# Fitting a minibinder to a DUF924 protein

A surface that mixes aromatic rings with charged and polar groups poses a double problem. A binder must cover the rings closely enough to displace water, while offering new partners to any polar groups it buries. Here that surface belonged to a DUF924 domain-containing protein from Sphingomonadales.

Target sequence, possibly a single domain: MSERWPDEILSFWFEELNPKDWWNKNEAVDTICKERFLELWEKQKSKSADAFLDAPQTALAAIILFDQFPRNMFRDQADAFSTDHLAQQIAEKAVDLGLDQPLTEQQRPFLYMPFMHAEDINLQNKSVILFARLGSNEKFANSHRDVIAKFGRFPHRNALLGRRTSPEEQAAIDAGASW

Starting binder: MTEEEIIRAEYREAIKELFQNGAPEGALDYYILKVAKKTKVSKPKLRKLFEEEFEKYEKEQEAKQ

The predicted pose of the binder on its target:
Amino acid sequence: MSERWPDEILSFWFEELNPKDWWNKNEAVDTICKERFLELWEKQKSKSADAFLDAPQTALAAIILFDQFPRNMFRDQADAFSTDHLAQQIAEKAVDLGLDQPLTEQQRPFLYMPFMHAEDINLQNKSVILFARLGSNEKFANSHRDVIAKFGRFPHRNALLGRRTSPEEQAAIDAGASW
Amino acid sequence: MTEEEIIRAEYREAIKELFQNGAPEGALDYYILKVAKKTKVSKPKLRKLFEEEFEKYEKEQEAKQ
Repeated sequence: MSERWPDEILSFWFEELNPKDWWNKNEAVDTICKERFLELWEKQKSKSADAFLDAPQTALAAIILFDQFPRNMFRDQADAFSTDHLAQQIAEKAVDLGLDQPLTEQQRPFLYMPFMHAEDINLQNKSVILFARLGSNEKFANSHRDVIAKFGRFPHRNALLGRRTSPEEQAAIDAGASW
Repeated sequence: MTEEEIIRAEYREAIKELFQNGAPEGALDYYILKVAKKTKVSKPKLRKLFEEEFEKYEKEQEAKQ
């Protein structure tokens, strides 16, 4: 039995996609992601974070599978966030093991992205430190942390997650806050 | 420079950065909100300006290939 999925994910994300596809909606990319990787995501999501730490490339591929792909496959659905906790655990352990160090400048932000997506101020603080060291995306890390510092969560997720939106959160949503 | 020209220049630099680096989903809306806090230009207009600069940048990159 061959385990090729880490290389397939990294080829898809870094070689087949254009960089704009990482941050810009593209329904064709969402469809392809679902067709190619939904079954894999279903199989892998029940495993512990420790299963994904054998190599830097495996950890990165797993983080993309659990953090990025659900946002494509389940756009505008609660399931978009359903494996964020697993991605956060993998990212924490991977950083502790130094698995981020061999990654390229293009790859490393994605290993750290689960921290920026976390509704947890401690992980947000880690995000800010790591992105500042990287020298890219620090403005996004700071902006995400500001939202979590203020609300403890991302208000734009409330409707999808069935959470009641406070008047202050609604004001932020109405003002066009992006996360 | 006019206010619109200043906004377009700021957006041009943001777009260059987005094409060079990984960025979170929602990064485009982040820049629109950031500029909206500094100006009285409406958010729909700010989005239109960003989209115009984005299209220009895309065409320039395609022409270089």

The binder had 65 residues and three helices, with the loop between helices 1 and 2 lying against the target. Each design added mutations to the running best, initially this starting sequence. All structures and effects on binding were computed, so they are plausible estimates rather than measurements.

## 1. L33S

Binder L33, on helix 2, grazed target A175, G176 and A177. The interface after L33S was predicted to be less stable. No reliable bound arrangement emerged to explain why, although serine may have supported the helix and its packing less well than leucine. The starting sequence was kept.

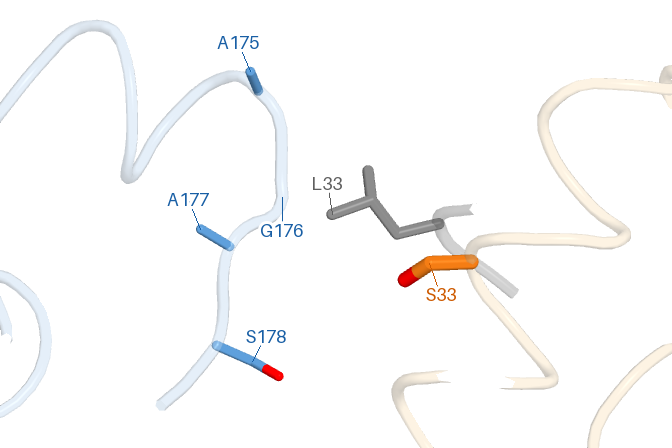
L33S near target A175, G176, A177 and S178, with the old side chain gray, the new one orange and target residues blue. The close-ups each come from a single predicted structure, whose polar contacts are dashed; only those that persist from model to model count as bonds in the text.

## 2. L18R and L33I

Binder L18, on helix 1, rested against target W23 and F140 and hydrogen-bonded to W23 through its backbone. It became arginine, while the lightly engaged L33 became isoleucine. Predicted engagement of the target waned, and the pair was dropped. The binder's placement was uncertain. A charge beside two aromatic rings may have been costly to desolvate, but neither mutation was tested alone.

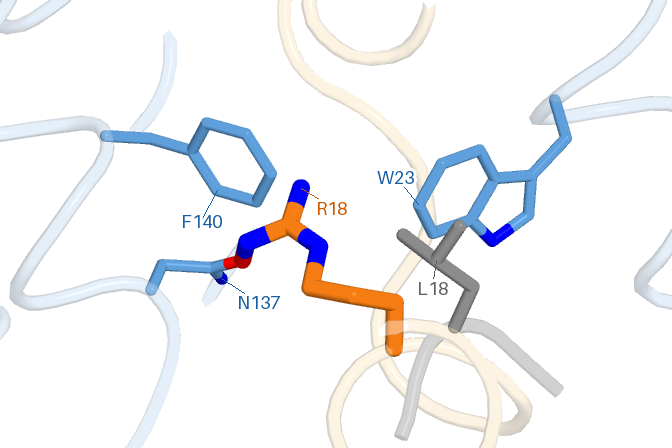
L18R beside target W23, N137 and F140.

## 3. F19Y and K43V

Binder F19, on helix 1, touched target W23, and binder K43, on helix 3, hydrogen-bonded to the backbone of target A175. The model suggested that F19Y with K43V left affinity about where it was. The tyrosine leaned on target K20 instead, and the valine found no lasting partner. Either the lost contacts mattered little or the effects offset each other. The running best stayed unchanged.

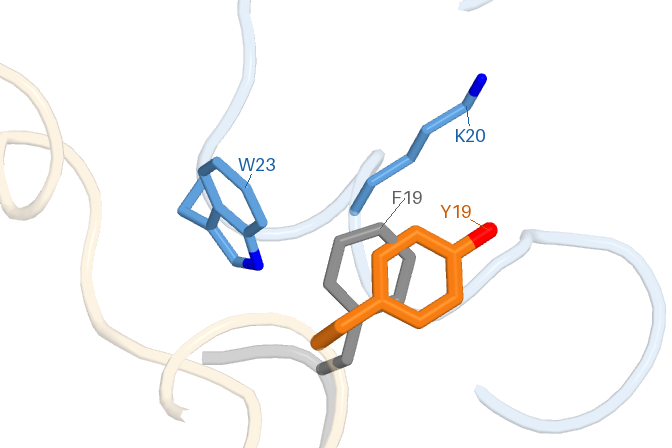
F19Y beside target K20 and W23.

## 4. L18F

This mutation put an aromatic ring in place of the binder leucine that met target W23 and F140. For binding, L18F was predicted to be strongly detrimental, and it was discarded. No dependable complex was obtained. Since both side chains are hydrophobic, shape was the likely cause: a broad, rigid ring may not fit where a branched leucine does.

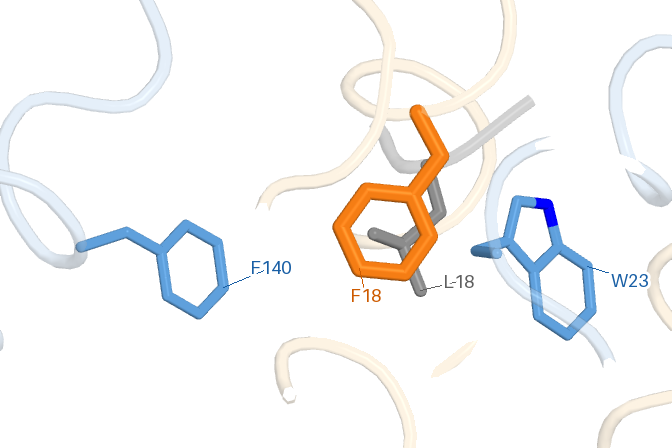
L18F beside target W23 and F140.

## 5. E17V, E25R and A27I

Binder E17, on helix 1, and E25, in the loop, formed salt bridges with target K139 and R75, respectively. Binder A27, on helix 2, touched target F140. After all three mutations, the modelled interface was far less stable, so none was retained. The new contacts could not be established. Lost charge pairing and crowding by isoleucine were both possible causes.

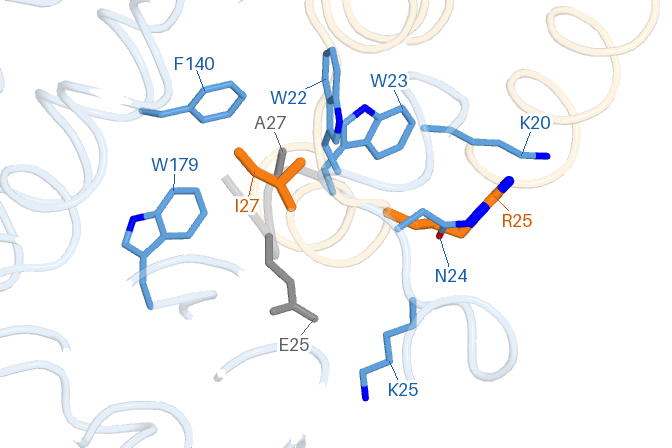
E25R and A27I laid onto the earlier design's pose, with target residues including W22, W23, F140 and W179.

## 6. A23W and G26M

Two small residues of the binder loop were enlarged: A23, which contacted target W23, and G26, which brushed target W23, S178 and W179. Computed engagement fell sharply, and the design was set aside. It had no trustworthy placement. The loop probably lacked room for at least one of the larger side chains.

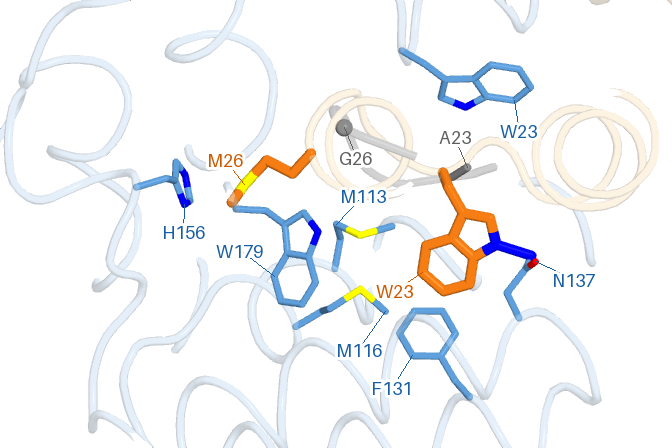
A23W and G26M among target residues including W23, M113, M116 and W179.

## 7. E25K

This mutation reversed the charge of the loop glutamate that paired with target R75. The model suggested that E25K left affinity higher than before, and the design became the running best.

The lysine hydrogen-bonded to target Q68, N72 and the backbone of W22, and lay against target R71. Binder D29 also gained contact with target S178. Lysine carries a hydrogen-bond donor on a long, flexible chain, which probably let it satisfy oxygen atoms that glutamate could not. An existing salt bridge need not be the best use of a position.

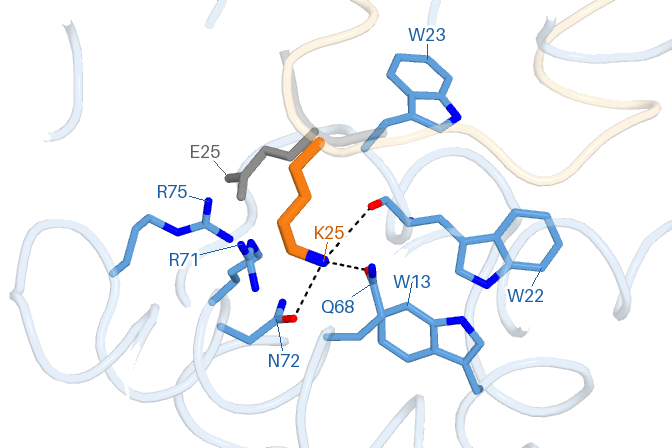
E25K among target W13, W22, W23, Q68, R71, N72 and R75.

## 8. L33S and K43V

Both binder positions faced one target segment, with L33 skimming A175 to A177 and K43 bonding to the A175 backbone. The two mutations were predicted to be detrimental and were not kept. The serine contacted target A177, while the valine only brushed A175 and G176. Binder F19 and F54 gained contacts, but binder N21, D29 and Y30 lost theirs with target S136, S178 and W179, respectively. Given design 1, serine could have accounted for the decline.

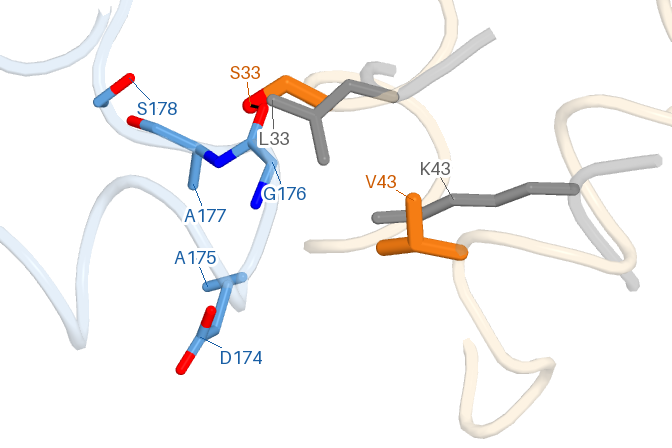
L33S and K43V along target residues D174 to S178.

## 9. L28P

Binder L28 sat near the start of helix 2, against target W23. The interface after L28P was predicted to be about as stable as before. Proline preserved that contact, and binder D29 gained a hydrogen bond to target S178. Proline often suits the first turn of a helix, where no backbone NH is needed for helical bonding, which may explain the tolerance. The running best still carried E25K alone.

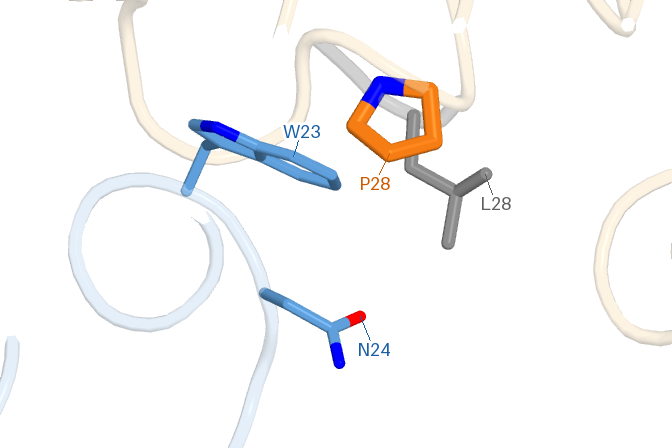
L28P beside target W23 and N24.

## 10. L18F and A23F

Binder L18 and A23 both touched target W23, and the leucine also reached target F140. With phenylalanine at both positions, predicted engagement waned severely, and the design was dropped. No credible binding geometry resulted. L18F had been very damaging alone, so this result said little about A23F.

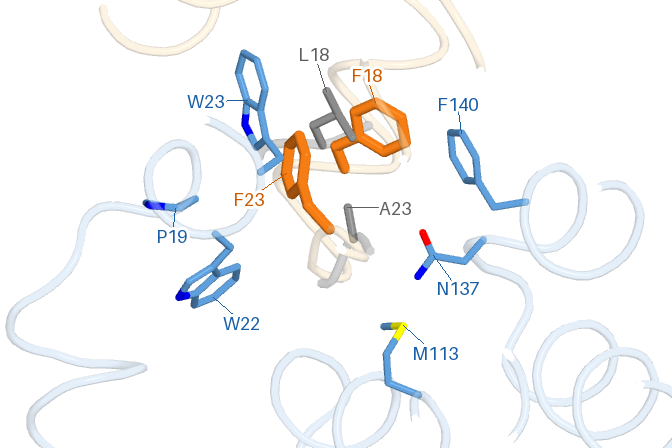
L18F and A23F among target residues including W22, W23, M113 and F140.

## 11. N21E and K25E

In the binder loop, N21 touched target S136, while K25 bonded to target W22, Q68 and N72. The model suggested that glutamate at both positions left affinity lower, so the running best stood. Binder E21 still touched target S136, and E25 traded the lysine's hydrogen bonds for the old salt bridge to target R75. Reversing design 7 probably explained the loss, although N21E may have contributed.

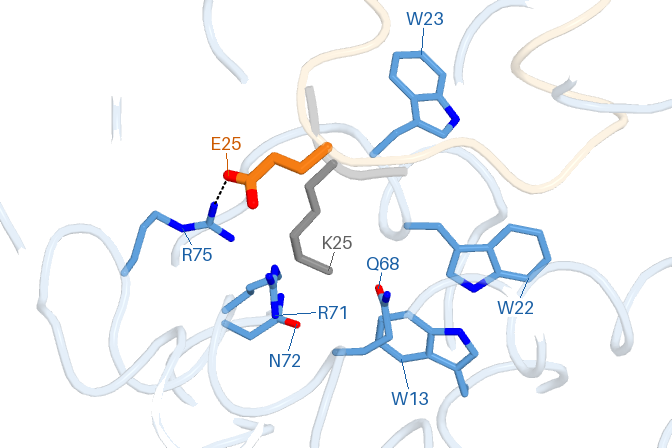
K25E among target residues including W22, Q68, R71, N72 and R75.

## 12. G22D and G26D

Binder G22 made a backbone hydrogen bond to target N137, and binder G26 lightly met target W23, S178 and W179. Replacing both loop glycines with aspartate was computed to be highly detrimental, and neither change was adopted. The bound structure remained unresolved. Burying carboxylates or restricting the loop's backbone could each have been responsible.

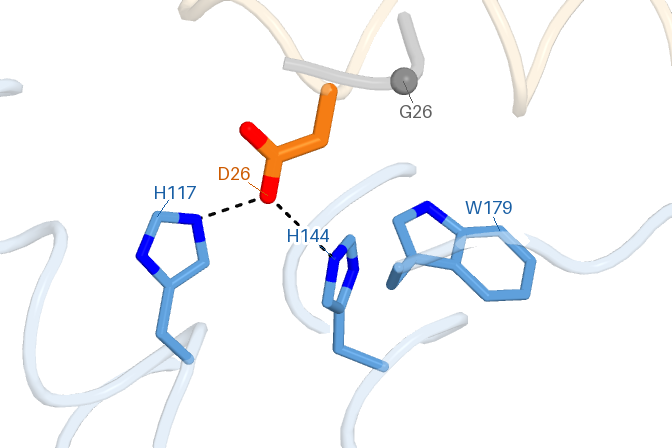
G26D near target H117, H144 and W179.

## 13. E58D

Binder E58, on helix 3, lay against target K20 and formed a salt bridge with it. After E58D, the modelled interface was about equally stable. Aspartate kept both interactions, and binder F19 also reached target K20. The length of the acid apparently mattered little. The running best did not change.

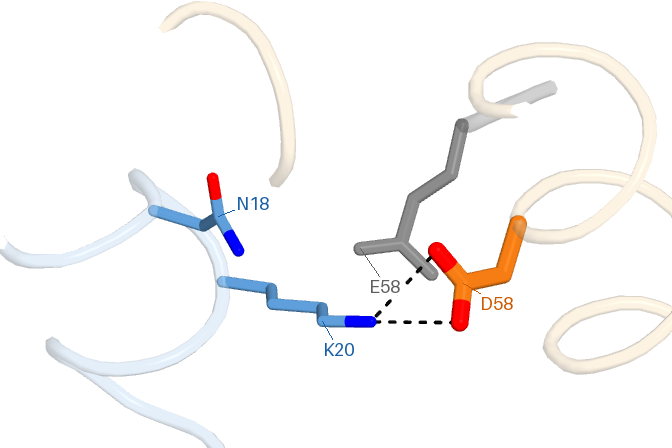
E58D beside target N18 and K20.

## 14. G22P, L28P and E58D

Binder G22 offered only its backbone bond to target N137, while binder L28 and E58 met target W23 and K20, respectively. Predicted engagement by the triple variant intensified greatly, making it the running best.

Binder P22 kept the backbone bond and nestled against target W22, Q106, P109 and F110. P28 retained its contact and D58 its salt bridge. Binder F19, D29 and F54 gained interactions with target K20, S178 and N24, respectively, while binder N21 left target S136.

Because L28P and E58D had each been neutral alone, G22P was the likely driver, though cooperation remained possible. Its ring probably filled a largely hydrophobic patch while stiffening the loop.

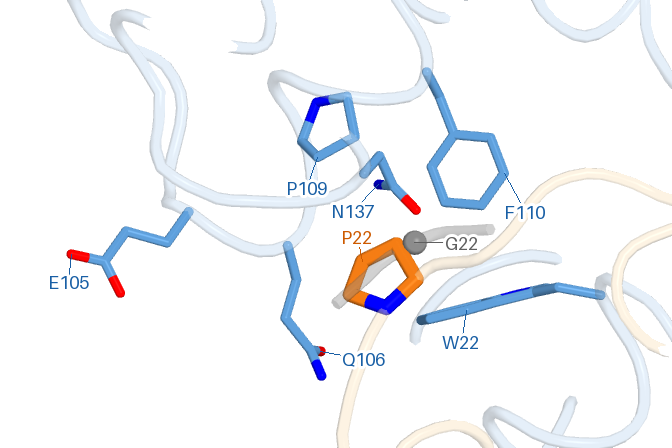
G22P among target W22, E105, Q106, P109, F110 and N137.

## 15. I15L and K43V

Binder I15, on helix 1, had no persistent target contact, whereas binder K43 now bonded to the backbones of target D174 and A175. The model suggested that I15L with K43V left affinity higher, and both joined the running best.

The leucine only grazed target W23, and the valine target A175 and G176. Binder Y31 gained a hydrogen bond to target K139, while binder Y30 lost contact with target W179. These changes did not clearly explain the gain, and neither mutation could be credited alone.

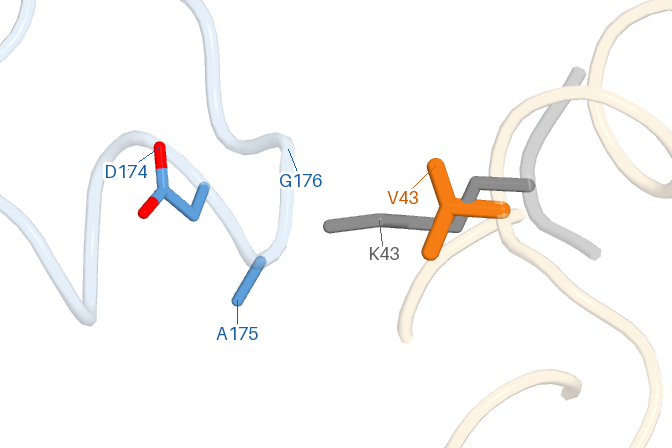
K43V beside target D174, A175 and G176.

## 16. P22V and D29N

Binder P22 occupied the patch around target W22 and F110, and binder D29, on helix 2, hydrogen-bonded to target S178. For binding, P22V with D29N was predicted to be severely detrimental, and the pair was rejected. The binder shifted, neither new residue held a target contact, and binder Y31 parted from target K139. Valine may have lacked proline's backbone constraint, but losing the aspartate's charge could also have mattered.

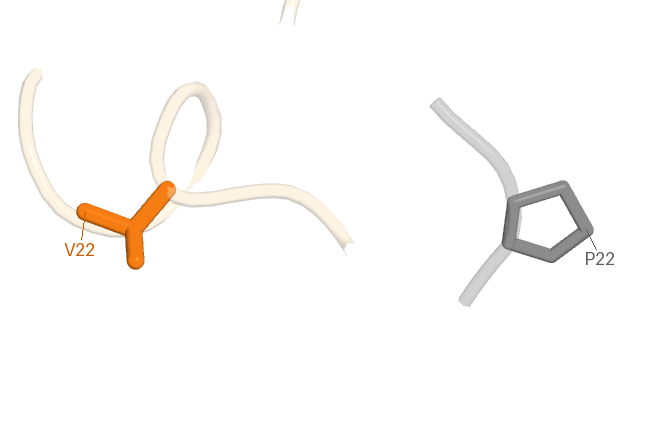
P22V with the old binder laid onto the new pose, and no target residue close enough to be drawn.

## 17. F19E

Binder F19 lay against target K20 and W23. The interface after F19E was predicted to be less stable, so phenylalanine stayed. Glutamate merely brushed target P19 and formed no salt bridge with K20. Binder F54 gained contact with that lysine, but binder L18 lost its backbone bond to target W23. Together with the apparent tolerance of tyrosine, this suggested a preference for an aromatic ring.

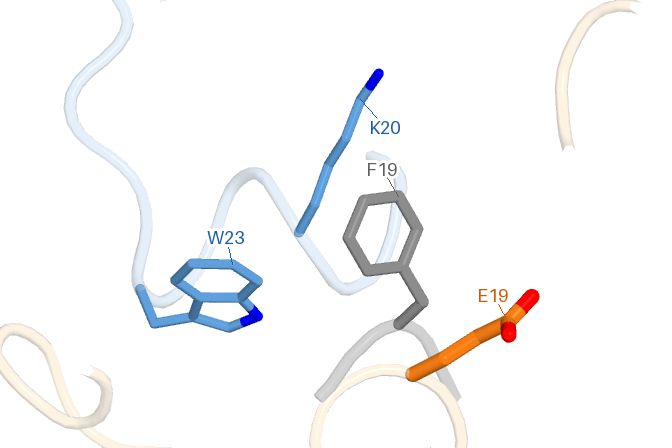
F19E beside target K20 and W23.

## The final design and the target's preferences

Design 15 was the overall best, with far better predicted binding than the start. It carried I15L, G22P, E25K, L28P, K43V and E58D.

Final sequence: MTEEEIIRAEYREALKELFQNPAPKGAPDYYILKVAKKTKVSVPKLRKLFEEEFEKYDKEQEAKQ

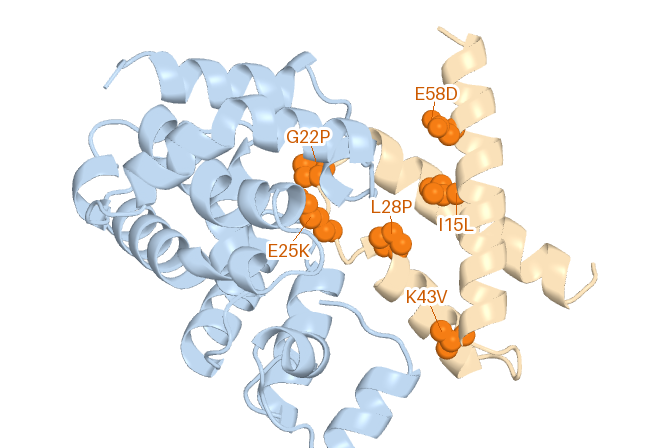
The final complex, with the target pale blue, the binder pale orange and side chains that differ from the start as orange spheres.

The predictions favored a closely fitted binder loop. Proline suited position 22, against target W22, P109 and F110, and lysine suited position 25, donating hydrogen bonds to target Q68, N72 and the W22 backbone. Between them, binder A23 touched target W23 and binder P24 covered target M116 and F140.

Around the loop, the favored binder met target W23 with leucine at 18, an aromatic ring at 19 and proline or leucine at 28. Binder A27, Y30 and Y31 covered target F140, although the tyrosines were never varied. At the edges, leucine was preferred to serine at 33, binder D29 bonded to target S178, and either acid at 58 paired with target K20.

The predictions argued most directly against phenylalanine at binder position 18, glutamate at 19 or 25, and serine at 33. Combined mutations also counseled caution with arginine at 18, bulk at 23, 26 or 27, aspartate in place of the loop glycines, and giving up P22 and D29 together.